# Editing an antibody Fv against a putative quinol monooxygenase

The target is a putative quinol monooxygenase from Exiguobacterium, possibly a single domain of the full protein. The site is a helical surface together with the strands beside it, and the binder is an antibody Fv. Nothing here rests on binding measurements: every structure and outcome is a prediction.

Target sequence: MKMYALIGKLVTRSGNRDKLVSILSEAAKEVGGIAGCEAYRVHVSLDEPDTVFVYEVWKSEETHQASLTIPEVKAYIDQARPILENVERIATLELRS

Starting Fv: VH: QVQLVQSGAEVKKPGSSVKVSCKASGGSFGILSTSWVRQAPGQGLEWMGWIDEIWGKTNYAQKFQGRVIITADESSNTAYMELNSLKSEDTAVYYCAKKVVIPVMDDDGEKLVLVPIWGQGTMVTVSS VL: DIVLTQTPLSLPVSLGDQASISCRSSQSVLDSSGNELLHWYLQKPGQSPKLLIYKVSNRFSGVPDRFSGSGSGTDFTLKISRVEAEDLGVYFCSQDDEDNIMTFGAGTKLELK

In silico complex, binder last:
Amino acid sequence: MKMYALIGKLVTRSGNRDKLVSILSEAAKEVGGIAGCEAYRVHVSLDEPDTVFVYEVWKSEETHQASLTIPEVKAYIDQARPILENVERIATLELRS
Amino acid sequence: QVQLVQSGAEVKKPGSSVKVSCKASGGSFGILSTSWVRQAPGQGLEWMGWIDEIWGKTNYAQKFQGRVIITADESSNTAYMELNSLKSEDTAVYYCAKKVVIPVMDDDGEKLVLVPIWGQGTMVTVSS
Amino acid sequence: DIVLTQTPLSLPVSLGDQASISCRSSQSVLDSSGNELLHWYLQKPGQSPKLLIYKVSNRFSGVPDRFSGSGSGTDFTLKISRVEAEDLGVYFCSQDDEDNIMTFGAGTKLELK
Repeated sequence: MKMYALIGKLVTRSGNRDKLVSILSEAAKEVGGIAGCEAYRVHVSLDEPDTVFVYEVWKSEETHQASLTIPEVKAYIDQARPILENVERIATLELRS
Repeated sequence: QVQLVQSGAEVKKPGSSVKVSCKASGGSFGILSTSWVRQAPGQGLEWMGWIDEIWGKTNYAQKFQGRVIITADESSNTAYMELNSLKSEDTAVYYCAKKVVIPVMDDDGEKLVLVPIWGQGTMVTVSS
Repeated sequence: DIVLTQTPLSLPVSLGDQASISCRSSQSVLDSSGNELLHWYLQKPGQSPKLLIYKVSNRFSGVPDRFSGSGSGTDFTLKISRVEAEDLGVYFCSQDDEDNIMTFGAGTKLELK
């Protein structure tokens, strides 16, 4: 079974990095309990001061996409959106180990 | 079941604008995105653009870039498509299609699928 | 940019016939997760397109089992094992890419002889 992995890049409005980390760290607790989520890890960029990376592993792309519509997850997205300048999926990966 | 209801037919003059709405209702559902697709009389389906309803990003077909504006109102589950500088060639039925998460049953039990659901279409006629 | 080519563009049948419609993609429809996002719709006059088959071969809810989809890579087929009057209309194949751009075939009109 191929696991679906991705790396998201989130750029905050200036000075909001730690606030975003707090939101995503709480989301990671909720997301880690969702059926089909195998990993959800939050990273700060050492090179770009307002940038956060999230590494996620899911059973399938559909499971990841469905998670974005779960009310608890949407609540965290709603908290994050006002402090974000950009969000993009910078890599889509197949887990091999 | 999820239903998409679009605003009613419109008759417009060349050079004017039209704004079509697409409201989702019924049952429990998650919406990831809305696409707008049009069909001129006797023609095939033409994708116009899309909005990511999670993050709010838009993407427009190059043919419509600069003339189309797609927006969404999360609180009402309604997306909008505005087309400016109308020409007679813009006469078409305009459809919204929303990608929604739906549970389905198969031999292994319930699973989630991501499928497009279409509105009923909005006829826009552009005539002088 | 993906181009979807449907053949035939018109398919005259008698009720009870088997029908077969082809959709050929100009390039692979695989996304980065290995999904083939190739779908089939039926559009009857005055109606919106109705989803029949999603992801090559999965029948959508309420679609009769006389409809089946198959194929891989660039070549895809919709079959109707026994055409009924309610099956008449225009069939489209479609593809969603990773940027959520939708591409449609030109359509195949299934009509009575």

HC and LC mark the antibody's heavy and light chains, each numbered sequentially from its first residue.

The site has an acidic patch at target E61 and E62, a helical stretch through Q65, A66, L68 and T69, and a hydrophobic patch of I77, L84 and V87 next to R81. In the starting model, CDR-H2 covers the hydrophobic patch with HC I54 and W55, while HC L32, V101 and L114 lie along the helical stretch. LC N35 hydrogen-bonds to target E61, and LC K55 forms a salt bridge with target E62.

## 1. HC L32→F/L112→I

This variant is predicted to bind far more weakly than the starting design. HC L32, in CDR-H1, packs against target Q65 and T69, while HC L112, in CDR-H3, only grazes target E62 and A66. With the edits, the Fv no longer docks convincingly. An aromatic ring may fit poorly against the helix, but the two edits cannot be separated.

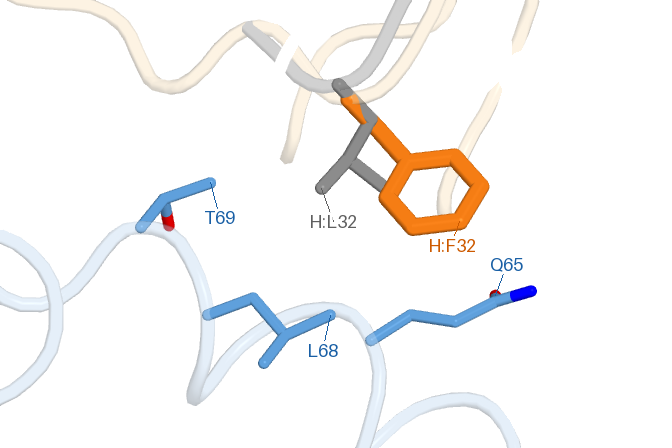
HC L32→F near target Q65, L68 and T69, with the old side chain gray, the new one orange and the target's residues blue. Throughout, dashed lines are the polar contacts of just the one model drawn; the discussion ignores those that don't recur across predictions.

## 2. HC G30→Q

Predicted binding is sharply reduced. HC G30, in CDR-H1, just brushes target T69, and glutamine there leaves the model without a reliable binding mode. Glycine takes little room and allows backbone angles that other residues resist, and either property could matter in this loop.

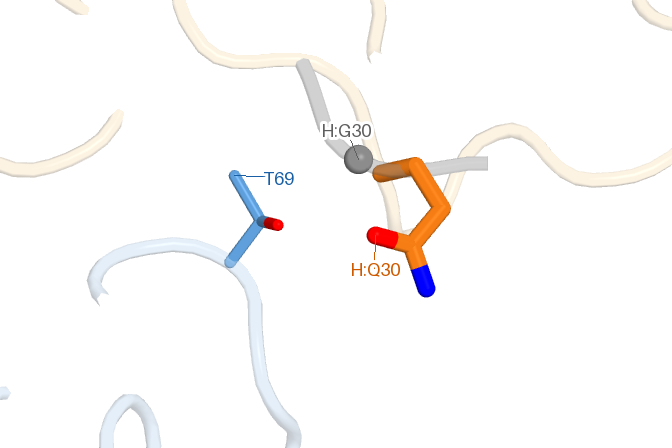
HC G30→Q beside target T69, with the variant superimposed on the earlier design's pose.

## 3. HC I54→L

The variant ranks lower. HC I54 rests on target L68 and I77, and its backbone hydrogen-bonds to target R81. Leucine is just as large and hydrophobic, yet the Fv's placement becomes uncertain. Moving the branch one carbon outward changes the shape, which suggests that hydrophobicity alone is not enough here.

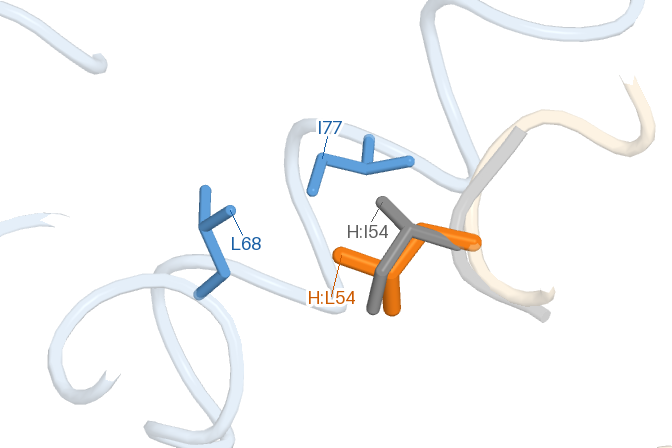
HC I54→L with target L68 and I77.

## 4. HC V113→I/L114→I

Predicted binding is improved. Both edits lie in CDR-H3, where HC 113 has no persistent target contact before or after. HC L114 packs against target Q65, and isoleucine reaches target E62 as well. LC D31 also ceases to sit close to the like charge of target E61. Wider packing and less repulsion could both help, though neither edit is tested alone. Both are carried forward.

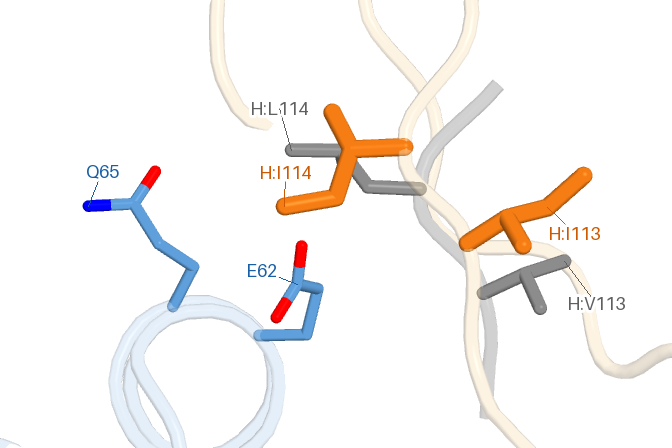
HC V113→I/L114→I with target E62 and Q65.

## 5. HC K57→N/I114→E

Predicted affinity is much lower than for the best design so far, and no dependable pose emerges. HC K57, in CDR-H2, has no stable target contact in the design being edited, whereas HC I114 lies against target E62 and Q65. Glutamate at HC 114 would bring negative charge to the acidic patch, so repulsion is plausible, although losing the lysine may contribute.

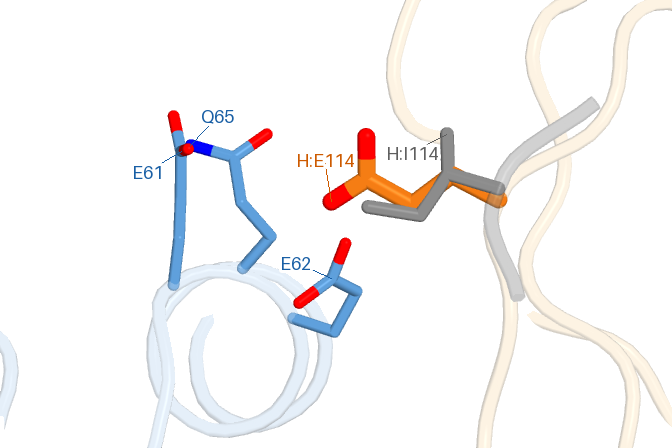
HC I114→E near target E61, E62 and Q65, with the variant overlaid on the earlier design's pose.

## 6. HC I31→H/V101→F

These edits are predicted to impair binding severely. HC I31, in CDR-H1, skims target T69, and HC V101, in CDR-H3, sits on target A66. The variant has no trustworthy placement. Valine against alanine implies a close approach to the helix, with perhaps no room for phenylalanine, but the histidine could also be responsible.

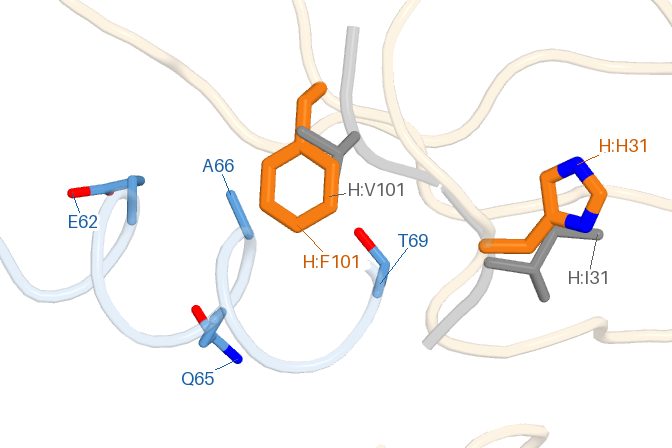
HC I31→H/V101→F with target E62, Q65, A66 and T69.

## 7. HC G30→H/I54→L

The pair ranks far lower. The model cannot settle on a pose, so neither the light touch of HC 30 on target T69 nor the packing of HC 54 on target L68 and I77 can be followed. The leucine alone carried a smaller penalty in variant 3, suggesting that histidine at HC 30 adds a cost of its own.

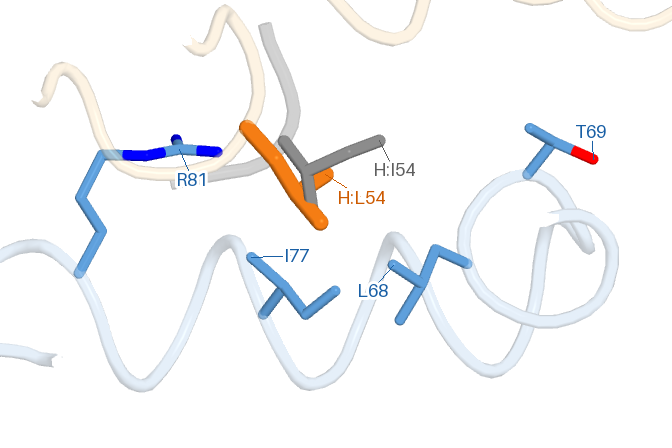
HC I54→L among target L68, T69, I77 and R81.

## 8. HC I114→D

Predicted binding is greatly reduced. Aspartate replaces the isoleucine that packs against target E62 and Q65, and the docking becomes unreliable. This time the acidic substitution stands alone, strengthening the inference that a carboxylate here is repelled by target E62.

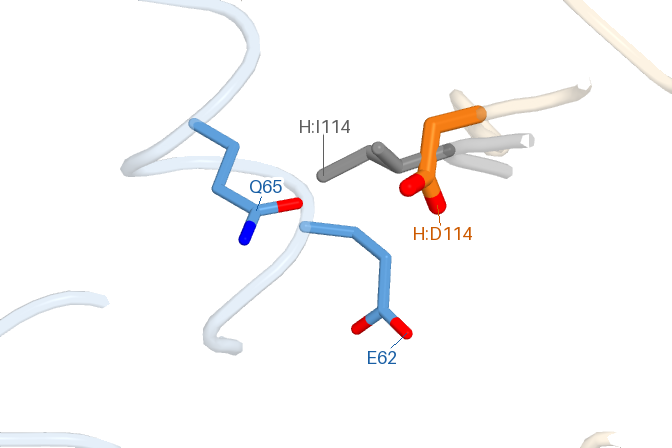
HC I114→D next to target E62 and Q65.

## 9. HC G30→P

With proline, the Fv is predicted to bind much more weakly. The ring does pack against target T69, which glycine hardly reaches, but LC D31 moves back near the like charge of target E61. The added packing evidently does not compensate, perhaps because proline constrains a backbone that needs glycine's freedom.

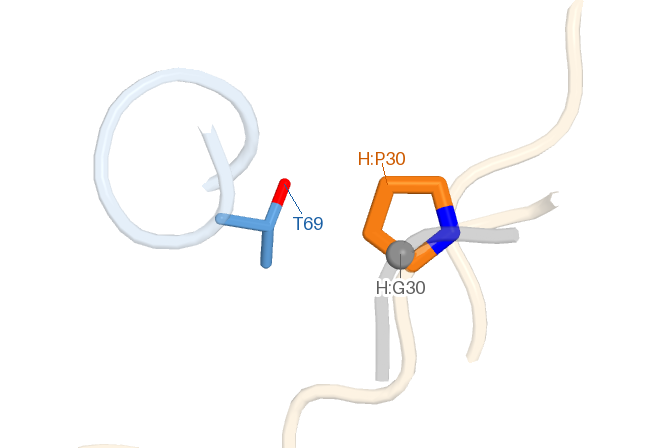
HC G30→P beside target T69.

## 10. HC I54→Y/LC S33→R

Predicted affinity is far lower. Tyrosine keeps the packing on target L68 and I77 and the backbone bond to target R81. In CDR-L1, LC S33 lies at the fringe of target Y4, E61 and T92. Arginine packs on Y4 and E61 and forms a salt bridge with E61, but also approaches the positive target R89. Framework residue HC E74 switches its salt bridge from target K74 to R81.

Repulsion from target R89 or a strained tyrosine might be involved, but these largely favorable contacts do not explain so large a drop.

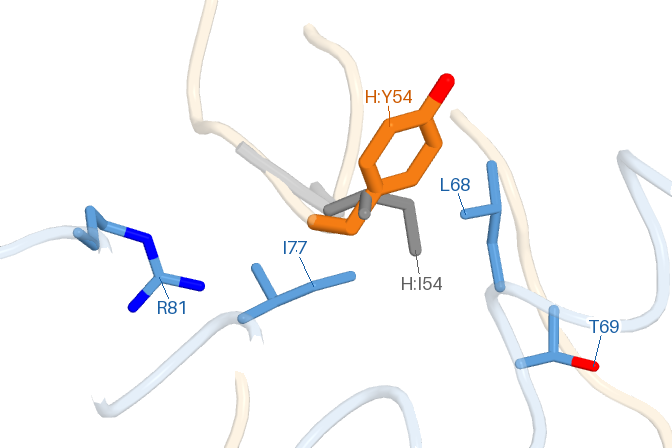
HC I54→Y with target L68, T69, I77 and R81.

## 11. HC L32→T/W55→F

This variant ranks much lower and has no credible docked arrangement. Threonine offers less hydrophobic surface than HC L32 presents to target Q65 and T69. Phenylalanine is likewise smaller than HC W55, which covers target I77, L84 and V87. Shrinking both may loosen the fit, but their separate effects are unknown.

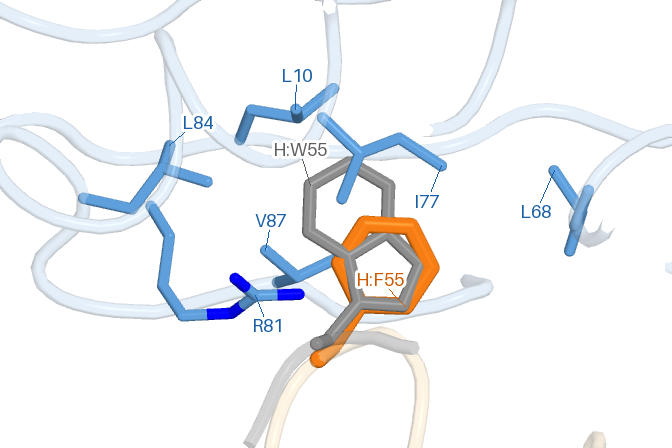
HC W55→F near target L10, L68, I77, R81, L84 and V87.

## 12. HC I54→L/LC S32→T

Predicted binding is reduced. Leucine retains target L68 and the backbone bond to target R81, but loses target I77. In CDR-L1, threonine turns a glancing contact with target T92 into a hydrogen bond, and HC L112 gains packing on target A66. These gains do not rescue the variant, and the missing I77 contact offers a possible reason for leucine's poor showing alone.

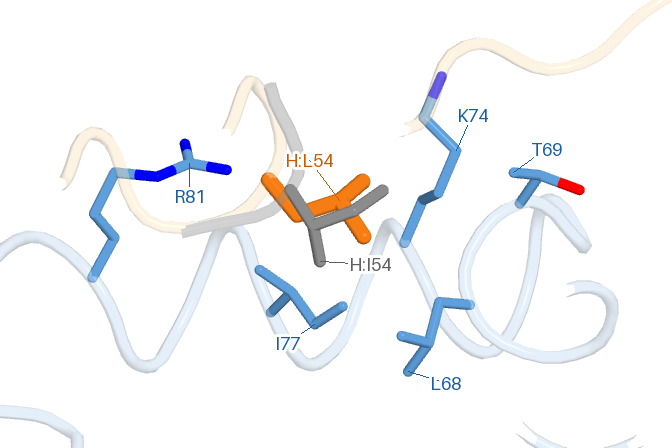
HC I54→L with target L68, T69, K74, I77 and R81.

## 13. HC G56→F

The Fv is predicted to bind more tightly. HC G56, in CDR-H2, lightly touches target R81, while the phenylalanine makes no consistent target contact in this model. LC D31 even returns to the vicinity of target E61. The contacts do not account for the gain, which could reflect an effect on the loop's shape. HC F56 joins the best design so far.

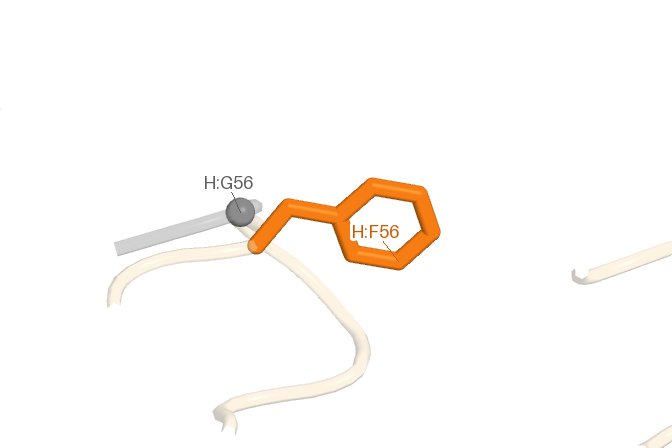
HC G56→F, with no target residue near enough to be drawn.

## 14. HC L32→Y/W55→F

Together these edits are predicted to impair binding greatly. Phenylalanine at HC 55 still covers target I77, L84 and V87. Tyrosine at HC 32, however, gives up the packing on target Q65 and T69 and only grazes target L68. CDR-H3 adds contacts, HC L112 with target T63 and HC I114 with target E61. The lost packing points toward HC 32, whose earlier replacements also fared badly, though always with a second edit.

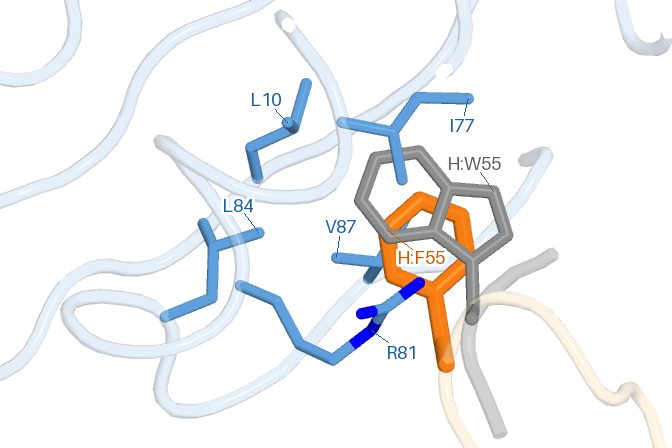
HC W55→F with target L10, I77, R81, L84 and V87.

## 15. HC G109→E/I114→S

Predicted affinity is higher. HC 109, in CDR-H3, has no lasting target contact as either residue. At HC 114, serine trades packing on target E62 and Q65 for a hydrogen bond to Q65. HC V101 now packs on target Q65, HC L112 packs on target E62, and LC S32 gains a backbone hydrogen bond with target T92. HC L32 loses target T69, while LC D31 moves away from target E61.

A small, neutral hydroxyl may let the neighbors settle closer without the charge of aspartate or glutamate, but the serine's share of the gain is not isolated. Both edits are kept.

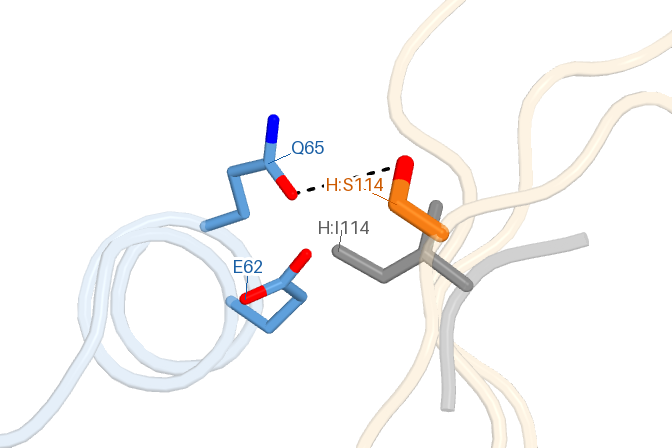
HC I114→S next to target E62 and Q65.

## 16. HC W55→L/LC S33→A

Predicted binding is essentially unchanged. Leucine keeps target V87 but lets go of target I77 and L84, and HC K57 loses a hydrogen bond to the V87 backbone. Alanine at LC 33 packs on target T92, replacing serine's faint contacts with target Y4, E61, R89 and T92. Either the effects offset each other or the tryptophan matters less than its footprint suggests. Neither edit is retained.

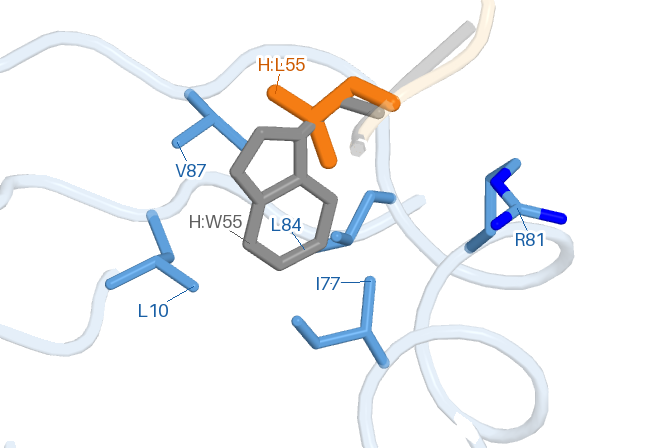
HC W55→L near target L10, I77, R81, L84 and V87.

## 17. HC L112→M

The variant ranks about level with the best design so far. HC L112 packs on target E62, and the longer, more flexible methionine also reaches target A66. The position appears to accept either hydrophobic side chain, with no evident benefit from the extra contact, so leucine stays.

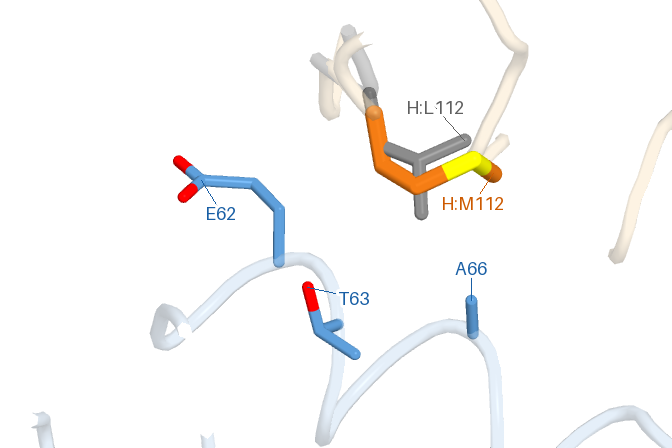
HC L112→M with target E62, T63 and A66.

## 18. HC G30→F/E109→D

Predicted binding is markedly reduced. HC 109 still makes no steady contact with the target. Phenylalanine at HC 30 packs on target A66 and T69, but HC V101 loses A66 and HC I54 loses target I77. The ring may displace established packing, consistent with the other replacements of this glycine, although an effect of the aspartate cannot be excluded.

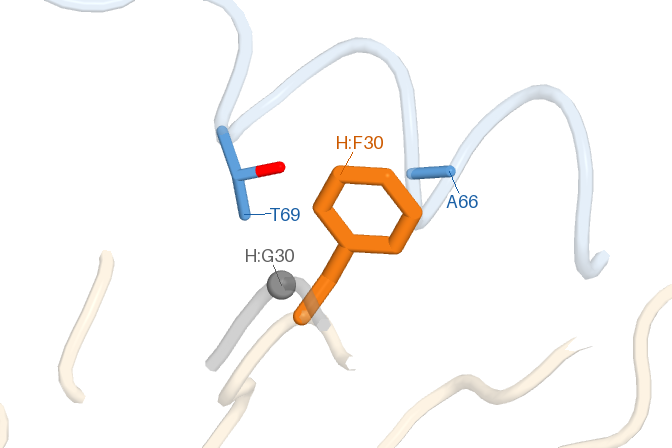
HC G30→F against target A66 and T69.

## The final design

The overall best is variant 15, which carries HC G56→F/G109→E/V113→I/L114→S and the original LC. It is predicted to bind far more tightly than the starting design, and its interface is modelled with confidence. In this model HC F56 does pack against target R81, and HC K57 hydrogen-bonds to target N86 and the V87 backbone.

Final Fv: VH: QVQLVQSGAEVKKPGSSVKVSCKASGGSFGILSTSWVRQAPGQGLEWMGWIDEIWFKTNYAQKFQGRVIITADESSNTAYMELNSLKSEDTAVYYCAKKVVIPVMDDDEEKLISVPIWGQGTMVTVSS VL: DIVLTQTPLSLPVSLGDQASISCRSSQSVLDSSGNELLHWYLQKPGQSPKLLIYKVSNRFSGVPDRFSGSGSGTDFTLKISRVEAEDLGVYFCSQDDEDNIMTFGAGTKLELK

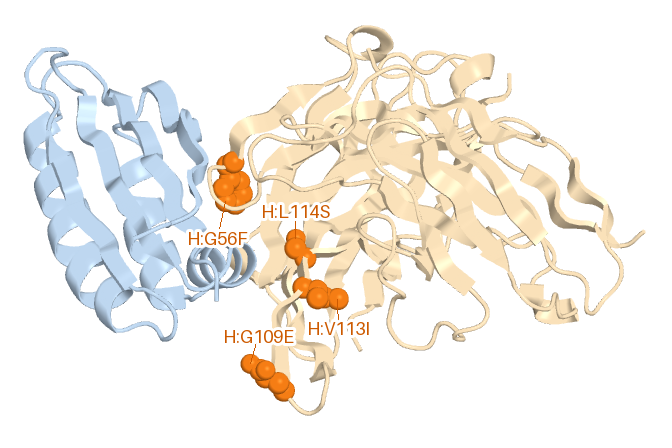
The whole final complex, with the target pale blue, the binder pale orange and the side chains that differ from the start as orange spheres.

## What this target wants from a binder

At the hydrophobic patch, the predictions favor isoleucine at HC 54, reaching both target L68 and I77 while its backbone bonds to R81. They also favor phenylalanine at HC 56. Tryptophan at HC 55 covers target I77, L84 and V87, though leucine is tolerated when paired with LC S33→A.

Along target E62, Q65 and A66, the favored arrangement is aliphatic packing from HC L32, V101 and either leucine or methionine at HC 112, with a neutral residue at HC 114. The best design uses serine there to hydrogen-bond to target Q65. LC N35 and K55 supply a hydrogen-bond donor and a positive charge for the acidic patch, and LC S32 bonds to target T92, although HC edits account for every retained change and LC N35 and K55 are never varied.

The predictions argue against replacing HC G30, putting leucine at HC 54, or placing an acid at HC 114. Aromatic rings at HC 32, 54 or 101 and arginine at LC 33 are also suspect, on the weaker evidence of paired edits. Added contacts alone are a poor guide on this surface, especially when they come at the expense of existing packing.